Mutations in a minibinder against a Bacillota winged-helix DNA-binding domain protein

Target sequence: MKLPMRFRILHLISEKENMGVDEVMEALRPEYGGERQWKRGVIYDHLRALKAVGMIETTDVSLDEKGNLVEKFKITDYGKSRLRYLPEGWSN

Starting binder sequence: DIKEFINDIFDDAFDEAIDIIKNGGSKEDIRRAAPSIISKAIRKFRKFRKEEGDDDDDDAIIFYKELEFLEDWFEYYIKKQ

This is the structural model for those sequences.
């Protein structure tokens, strides 16, 4: 059984600084690429929820080639404390 | 501050679940405890808001978004082999 996507996203951001929705999408593709929840909008909503509760924070806001706003994130100390509750054997 | 209190509520909730595991509790013990842990968190939040006169809807939104995170953890842990 896969980790809940919101937990998996938090873990991804703990592993690498300055991840945005597109980086998270690509990282999750091997695990979630065949699932209906693997959509940019769904992943962005998870990122917004994690930010709202204080587990991640914005590190960068920029524009892409098409002029779209790109937001990147890093994990907070609070977010790290929540990762400690991942069951043993989940990852590495 | 209210956000720090919310953080403490969920620290206590997760710690209670982990203590059951550390004391040799089964997945079934966690499943039975989850409603009590969740309702305790809700009662602590409501009591604190009442005592502090906090009527900010954004605080409630933050609390319930983290409650979803706790509920997802329970569902995952109980169903995982």
């Amino acid at each position: 059984m896969k980790l809940p996507m919101r937990f998996r996203i938090l873990h991804l951001i703990s592993e690498k600084e300055n991840m945005g929705v597109d980086e998270v999408m690509e990282a999750l593709r091997p695990e979630y690429g065949g699932e209906r929840q693997w959509k940019r909008g769904v992943i962005y909503d998870h990122l917004r929820a994690l930010k709202a509760v204080g587990m991640i924070e914005t590190t960068d806001v920029s524009l892409d080639e098409k002029g779209n706003l790109v937001e990147k994130f890093k994990i907070t100390d609070y977010g790290k404390s929540r990762l400690r509750y991942l069951p043993e054997g989940w990852s590495n | 501050d209210i956000k720090e209190f919310i953080n403490d509520i969920f620290d206590d909730a997760f710690d209670e679940a982990i203590d059951i595991i550390k004391n040799g509790g089964s997945k079934e013990d966690i499943r039975r405890a989850a409603p009590s842990i969740i309702s305790k968190a809700i009662r602590k939040f409501r009591k604190f808001r009442k005592e502090e006169g906090d009527d900010d809807d954004d605080d409630a939104i933050i609390f319930y978004k983290e409650l979803e995170f706790l509920e997802d953890w329970f569902e995952y842990y109980i169903k995982k082999q």

The target, a winged-helix DNA-binding domain protein from Bacillota, offers a site made of helices and loops. Its helices contribute Arg6, Phe7, Ala49, Val53, Tyr78, Arg82 and Tyr85, and its loops add Met1 to Pro4, Met55 and Pro87. The 81-residue binder starts with helix 1 against the target's Tyr78, Arg82 and Tyr85, and helix 3 running from the target's Val53 to its N-terminus. All structures and effects on binding described here come from computation, and none has been tested by experiment. Each mutant is compared with the baseline, the best design up to that point.

1. Lys3→Pro, early in binder helix 1, is predicted to impair binding. The lysine only grazes the target's Ala52, Val53 and Gly54, and with proline the complex cannot be placed with confidence. Proline restricts the backbone and lacks an amide hydrogen, so it may disturb the start of the helix, although the uncertain structure cannot confirm this.

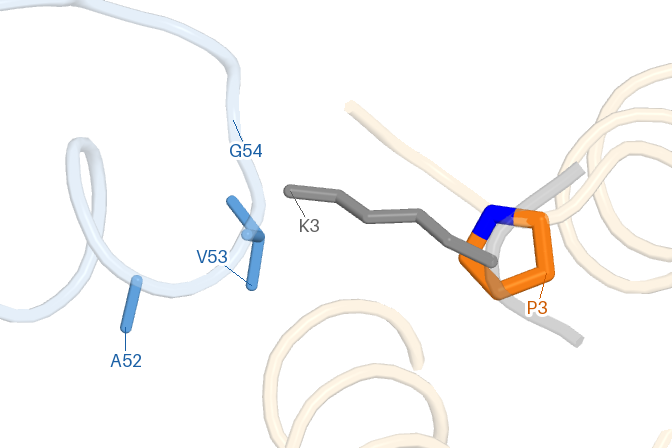
Lys3→Pro beside target Ala52, Val53 and Gly54, with the old side chain in gray, the new one in orange and target residues in blue. The close-ups each come from a single predicted structure, whose polar contacts are dashed; the text goes by what most predictions agree on, which may be fewer bonds.

2. Phe69→Glu, in binder helix 3, is predicted to be neutral, and the baseline stands. The phenyl ring lies against the target's Arg6, Phe7, Leu10, Met55 and Arg82. Glutamate keeps the Phe7 contact and forms a salt bridge with Arg82, while smaller contacts shift elsewhere. The charge pairing plausibly compensates for the lost nonpolar packing.

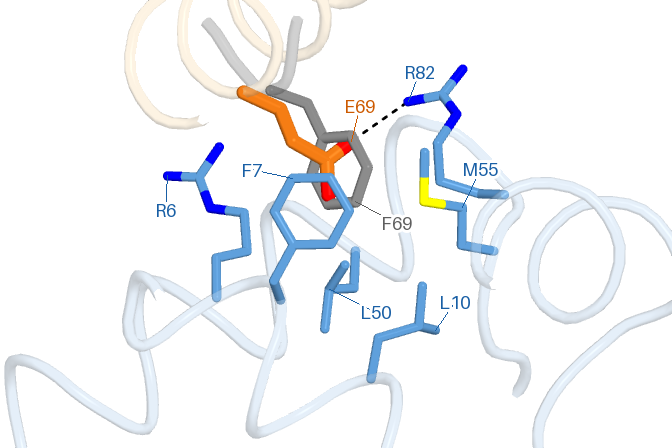
Phe69→Glu among target Arg6, Phe7, Leu10, Met55 and Arg82.

3. Lys65→Tyr, also in helix 3, is predicted to improve binding greatly and becomes the baseline. Lysine touches only the target's Ala49, whereas tyrosine covers Ala49, Ala52 and Val53. These small nonpolar residues probably suit a broad ring better than a flexible, charged chain. The gain comes even though binder Glu66 loses its contact with target Met55 and its salt bridge to target Arg82.

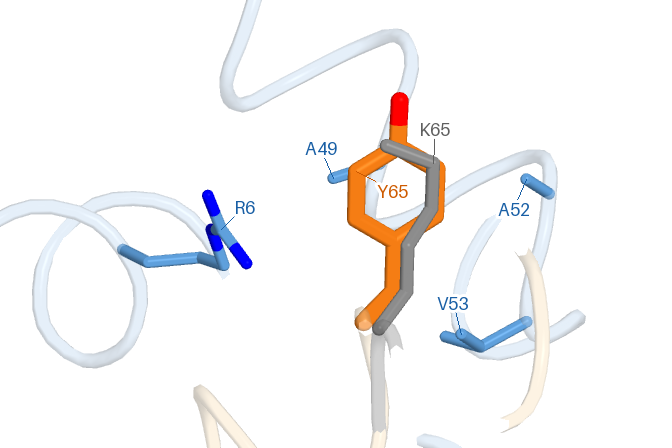
Lys65→Tyr with target Arg6, Ala49, Ala52 and Val53.

4. Phe10→His, in helix 1, is predicted to be deleterious. Either ring makes only glancing contact with target Arg82, and binder Glu66 even recovers its salt bridge to that arginine. The interface does not explain the loss; the more polar histidine may support the binder's own packing less well.

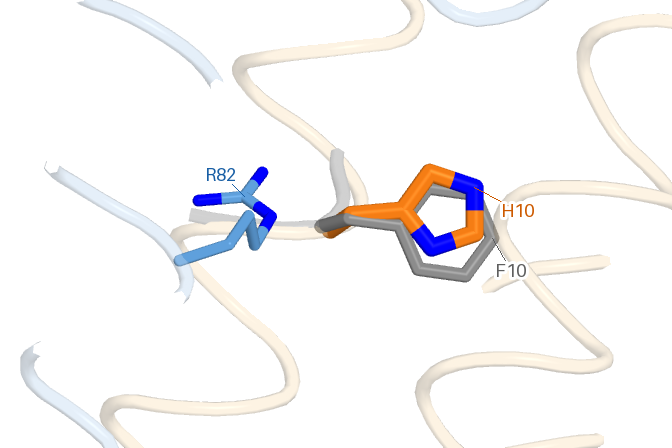
Phe10→His near target Arg82.

5. With Phe69→Asn, the prediction is impaired binding. Asparagine trades the ring's broad packing for a hydrogen bond to target Arg6. The Glu66 salt bridge returns, but binder Lys3 and Asn7 lose hydrogen bonds to target Val53 and Arg82, and binder Tyr77 leaves target Pro87. Shorter than glutamate and uncharged, asparagine seems able neither to fill the space nor to compensate with a salt bridge.

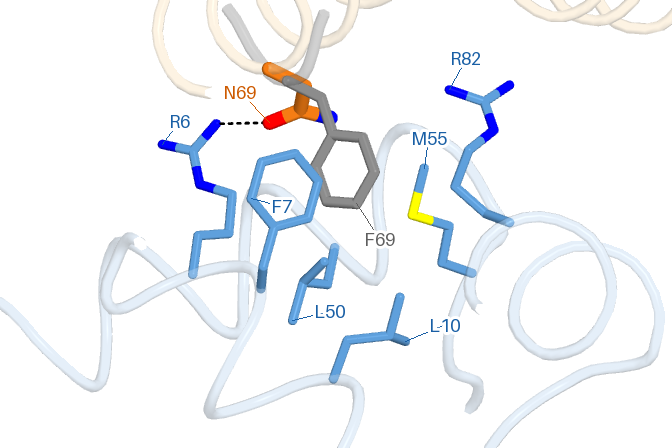
Phe69→Asn with target Arg6, Phe7, Leu10, Met55 and Arg82.

6. Tyr77→Leu, late in helix 3, is predicted to impair binding. Tyrosine rests on target Pro87, while leucine finds no stable contact. Aromatic faces often pack well against proline rings, and leucine probably lacks the shape or reach to do the same here.

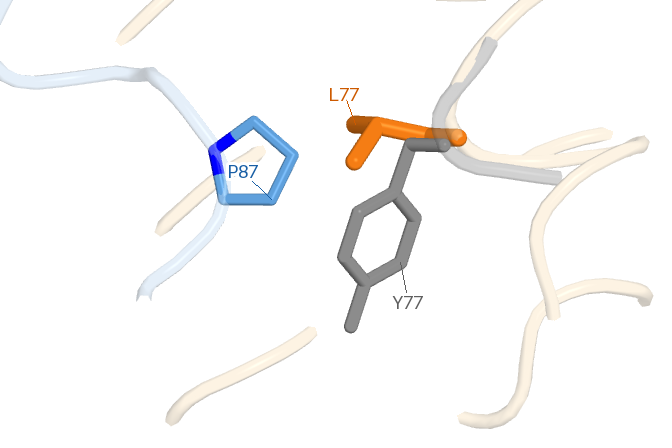
Tyr77→Leu beside target Pro87.

7. Asn7→Gln, in helix 1, is predicted to be beneficial and is carried forward. Glutamine retains the packing on target Tyr78 and the backbone hydrogen bond involving target Arg82. It also bonds to the backbone of target Val53, as binder Lys3 ceases to, and binder Ile62 gains contact with target Ala52. The extra methylene may give the amide a better reach, and glutamine generally suits a helix better than asparagine.

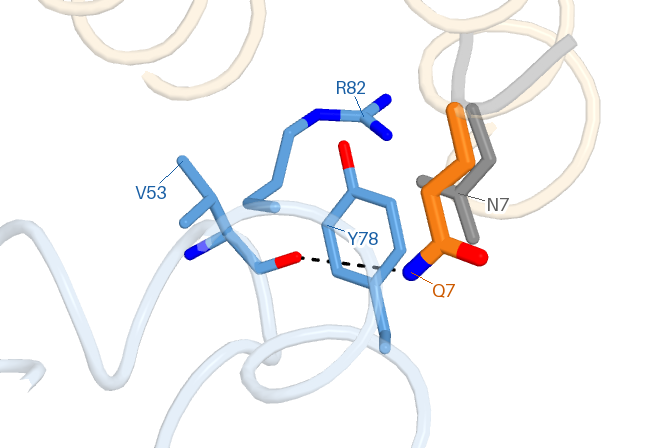
Asn7→Gln with target Val53, Tyr78 and Arg82.

8. Tyr77→Trp is predicted to be deleterious. Like leucine, tryptophan fails to hold tyrosine's contact with target Pro87. An aromatic side chain alone therefore appears insufficient, and the size and orientation of the ring probably matter.

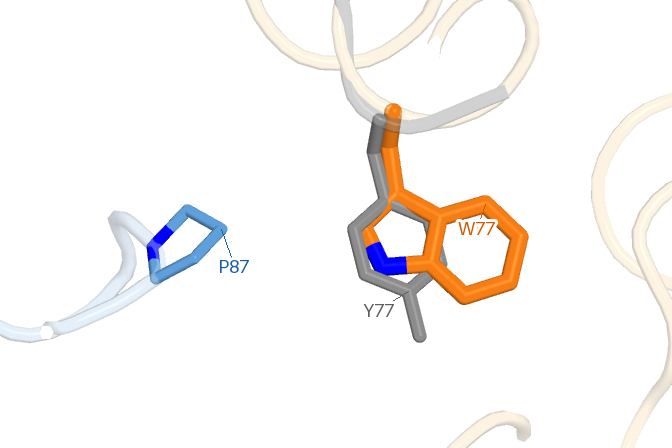
Tyr77→Trp beside target Pro87.

9. Trp73→Tyr, in helix 3, is also predicted to impair binding. Both residues pack against the target's Phe7 and Tyr85 and hydrogen-bond to the Tyr85 backbone. The losses fall on neighbors: binder Phe69 leaves target Leu10, and binder Tyr77 and Lys80 leave target Pro87. The larger indole may set how this stretch of helix sits on the target.

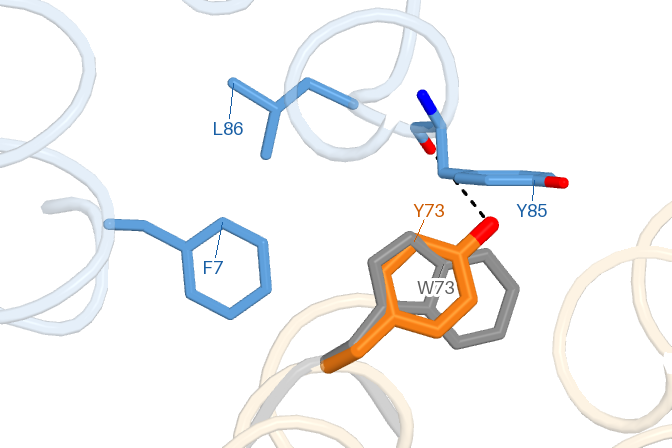
Trp73→Tyr with target Phe7, Tyr85 and Leu86.

10. For Ile62→Val, in helix 3, the predicted effect is neutral, so isoleucine stays. Both branched side chains touch the target's Ala52 and Val53, which suggests that isoleucine's extra carbon adds little on this patch.

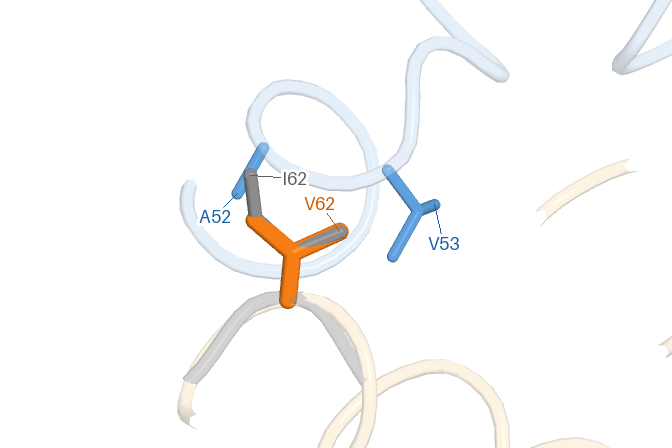
Ile62→Val against target Ala52 and Val53.

11. Phe69→Val is predicted to be deleterious. Valine still contacts the target's Phe7 and Met55 but no longer reaches Arg6, Leu10 or Arg82. Being nonpolar is apparently not enough: this short side chain probably underfills the space, with no charge to make up for it.

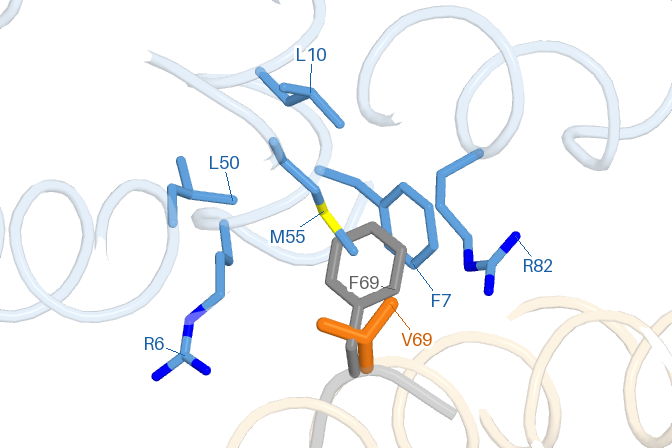
Phe69→Val among target Arg6, Phe7, Leu10, Met55 and Arg82.

12. Gln7→Tyr is predicted to impair binding severely. Tyrosine keeps the same kinds of contact with the target's Val53, Tyr78 and Arg82, and the only one lost is between binder Ile62 and target Ala52. That hardly accounts for so large an effect. A rigid, bulky ring may fit poorly where the slimmer amides are accommodated.

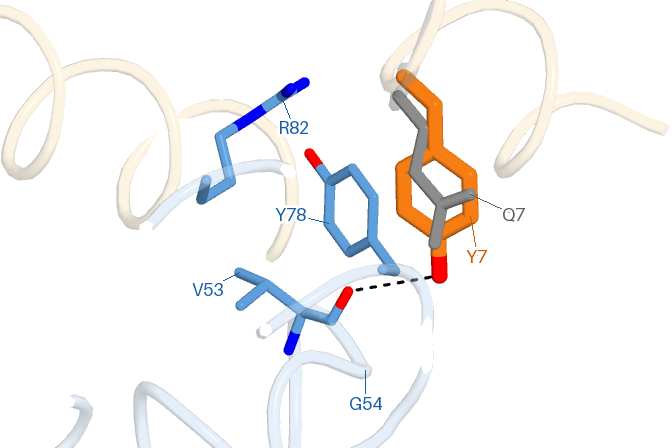
Gln7→Tyr with target Val53, Gly54, Tyr78 and Arg82.

13. Phe14→Tyr, in helix 1, is predicted to be deleterious. The ring stays on the target's Arg82 and Tyr85, but its surroundings rearrange. Binder Phe69 exchanges target Leu10 for Ala49 and Leu50, and binder Asp15 gains packing on target Tyr85. Binder Gln7 loses its bond to target Arg82, and binder Ile62 leaves target Ala52. The added hydroxyl makes no evident hydrogen bond to the target and may nudge the binder out of position.

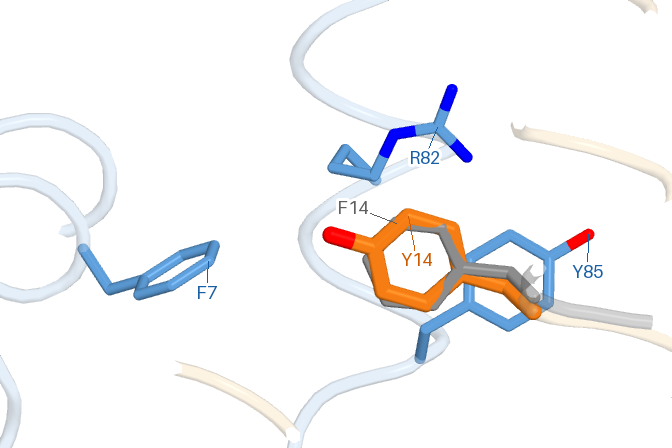
Phe14→Tyr with target Phe7, Arg82 and Tyr85.

14. Asp72→Glu, in helix 3, is predicted to impair binding. The charge is unchanged and both residues lie against target Pro4. The contacts offer no explanation, though the longer chain may add flexibility without gaining an interaction.

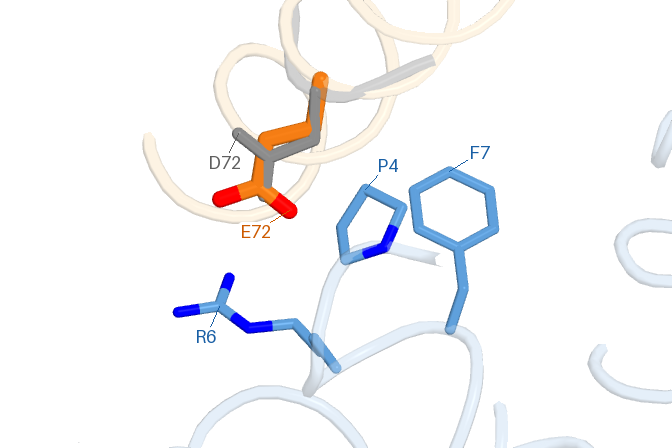
Asp72→Glu near target Pro4, Arg6 and Phe7.

15. Tyr76→Leu, late in helix 3, is predicted to be strongly deleterious. Tyrosine spans the target's Met1, Lys2, Leu3 and Pro4 and reaches Pro87 and Trp90 in a separate loop. Leucine keeps only Met1, Leu3 and Pro4. Binder Phe69 also loses target Arg6, while binder Asp72 gains target Phe7. The likely cost is the loss of a ring wide enough to bridge both loops.

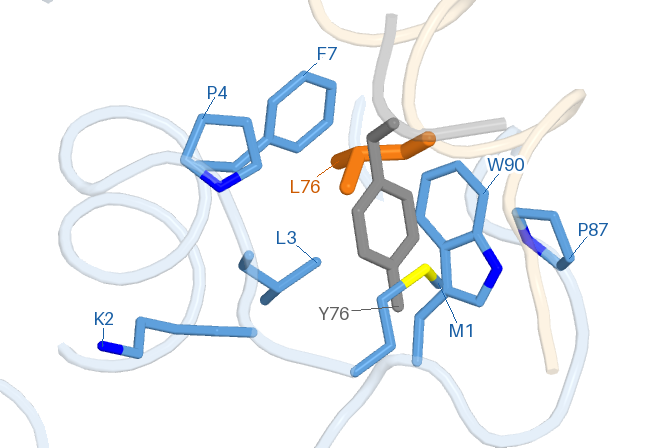
Tyr76→Leu with target Met1 to Pro4, Pro87 and Trp90.

16. Phe69→Met is predicted to improve binding and becomes the baseline. Methionine keeps the target's Arg6, Phe7 and Met55, gives up Leu10 and Arg82, and reaches Leu50. Binder Glu66 regains its salt bridge to target Arg82, and binder Asp15 packs on target Tyr85. In exchange, binder Gln7 loses both hydrogen bonds and binder Trp73 its packing on target Tyr85. A long, flexible, nonpolar chain probably follows this surface better than a rigid ring, with the reach that valine and asparagine lack.

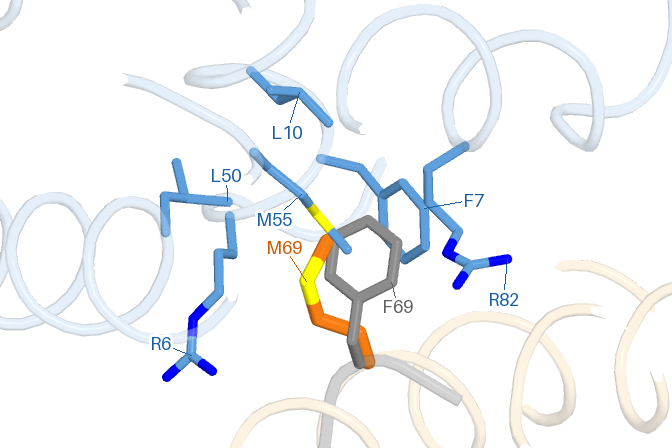
Phe69→Met among target Arg6, Phe7, Leu10, Leu50, Met55 and Arg82.

17. Asp59→Asn, in helix 3, is predicted to be neutral and is not kept. Neither residue has a persistent contact with the target, consistent with this charge mattering little to the interface.

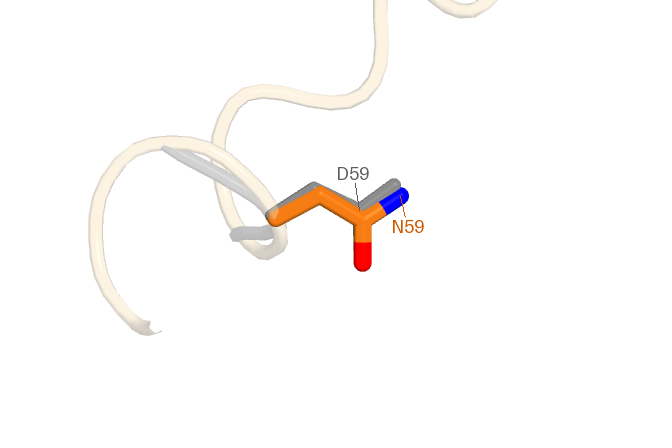
Asp59→Asn, with no target residue close enough to be drawn.

18. Tyr76→Phe is likewise predicted to be neutral, and tyrosine remains. Phenylalanine preserves the contacts with the target's Met1 to Pro4, Pro87 and Trp90. Together with the leucine mutant, this suggests that the ring does the work and the hydroxyl is dispensable.

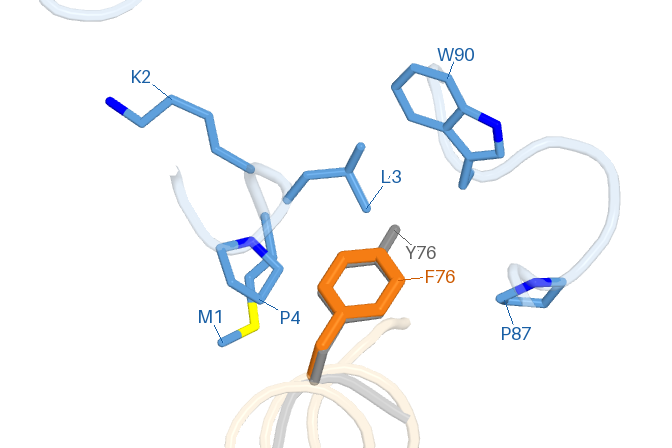
Tyr76→Phe with target Met1 to Pro4, Pro87 and Trp90.

The best design is mutant 16, which carries Asn7→Gln, Lys65→Tyr and Phe69→Met. It is predicted to bind far better than the starting design, and its interface is modelled with confidence.

Final binder sequence: DIKEFIQDIFDDAFDEAIDIIKNGGSKEDIRRAAPSIISKAIRKFRKFRKEEGDDDDDDAIIFYYELEMLEDWFEYYIKKQ

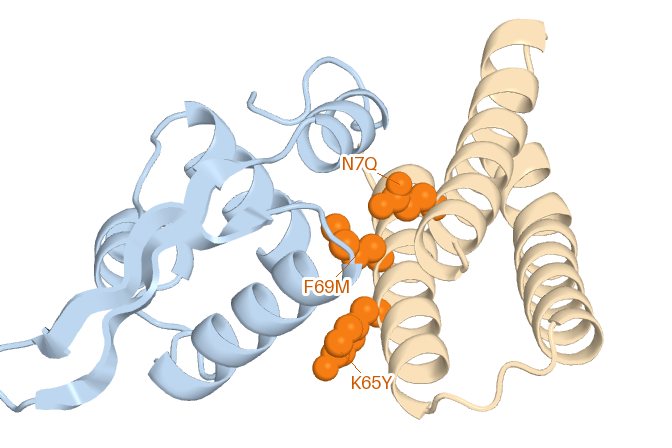
The whole final complex, with the target in pale blue, the binder in pale orange and the side chains that differ from the start as orange spheres.

Against this target, the predictions favor broad, well-fitted packing along binder helix 3. Position 65 benefits from tyrosine over the target's Ala49, Ala52 and Val53, with isoleucine or valine nearby at 62. Position 69 does best with methionine against the target's Phe7, Leu50 and Met55. Position 76 calls for tyrosine or phenylalanine to bridge the target's N-terminus and its Pro87 and Trp90. Tryptophan is preferred at 73, against target Phe7, as are aspartate at 72, on target Pro4, and tyrosine at 77, on target Pro87.

In helix 1, the predictions favor glutamine at 7, beside target Tyr78, and phenylalanine at 10 and 14. The final model also has salt bridges from binder Asp11 and Glu66 to target Arg82 and from binder Glu68 to target Arg6, though none of these acids was mutated. The Glu66 bridge returns in both better and worse mutants, so it is a poor guide by itself.

The predictions argue most strongly against tyrosine at binder position 7 and leucine at 76. They also disfavor proline at 3, short side chains at 69, and leucine or tryptophan at 77. Even conservative swaps at 14, 72 and 73 carry a predicted cost, so keeping a residue's own contacts does not guarantee keeping the fit.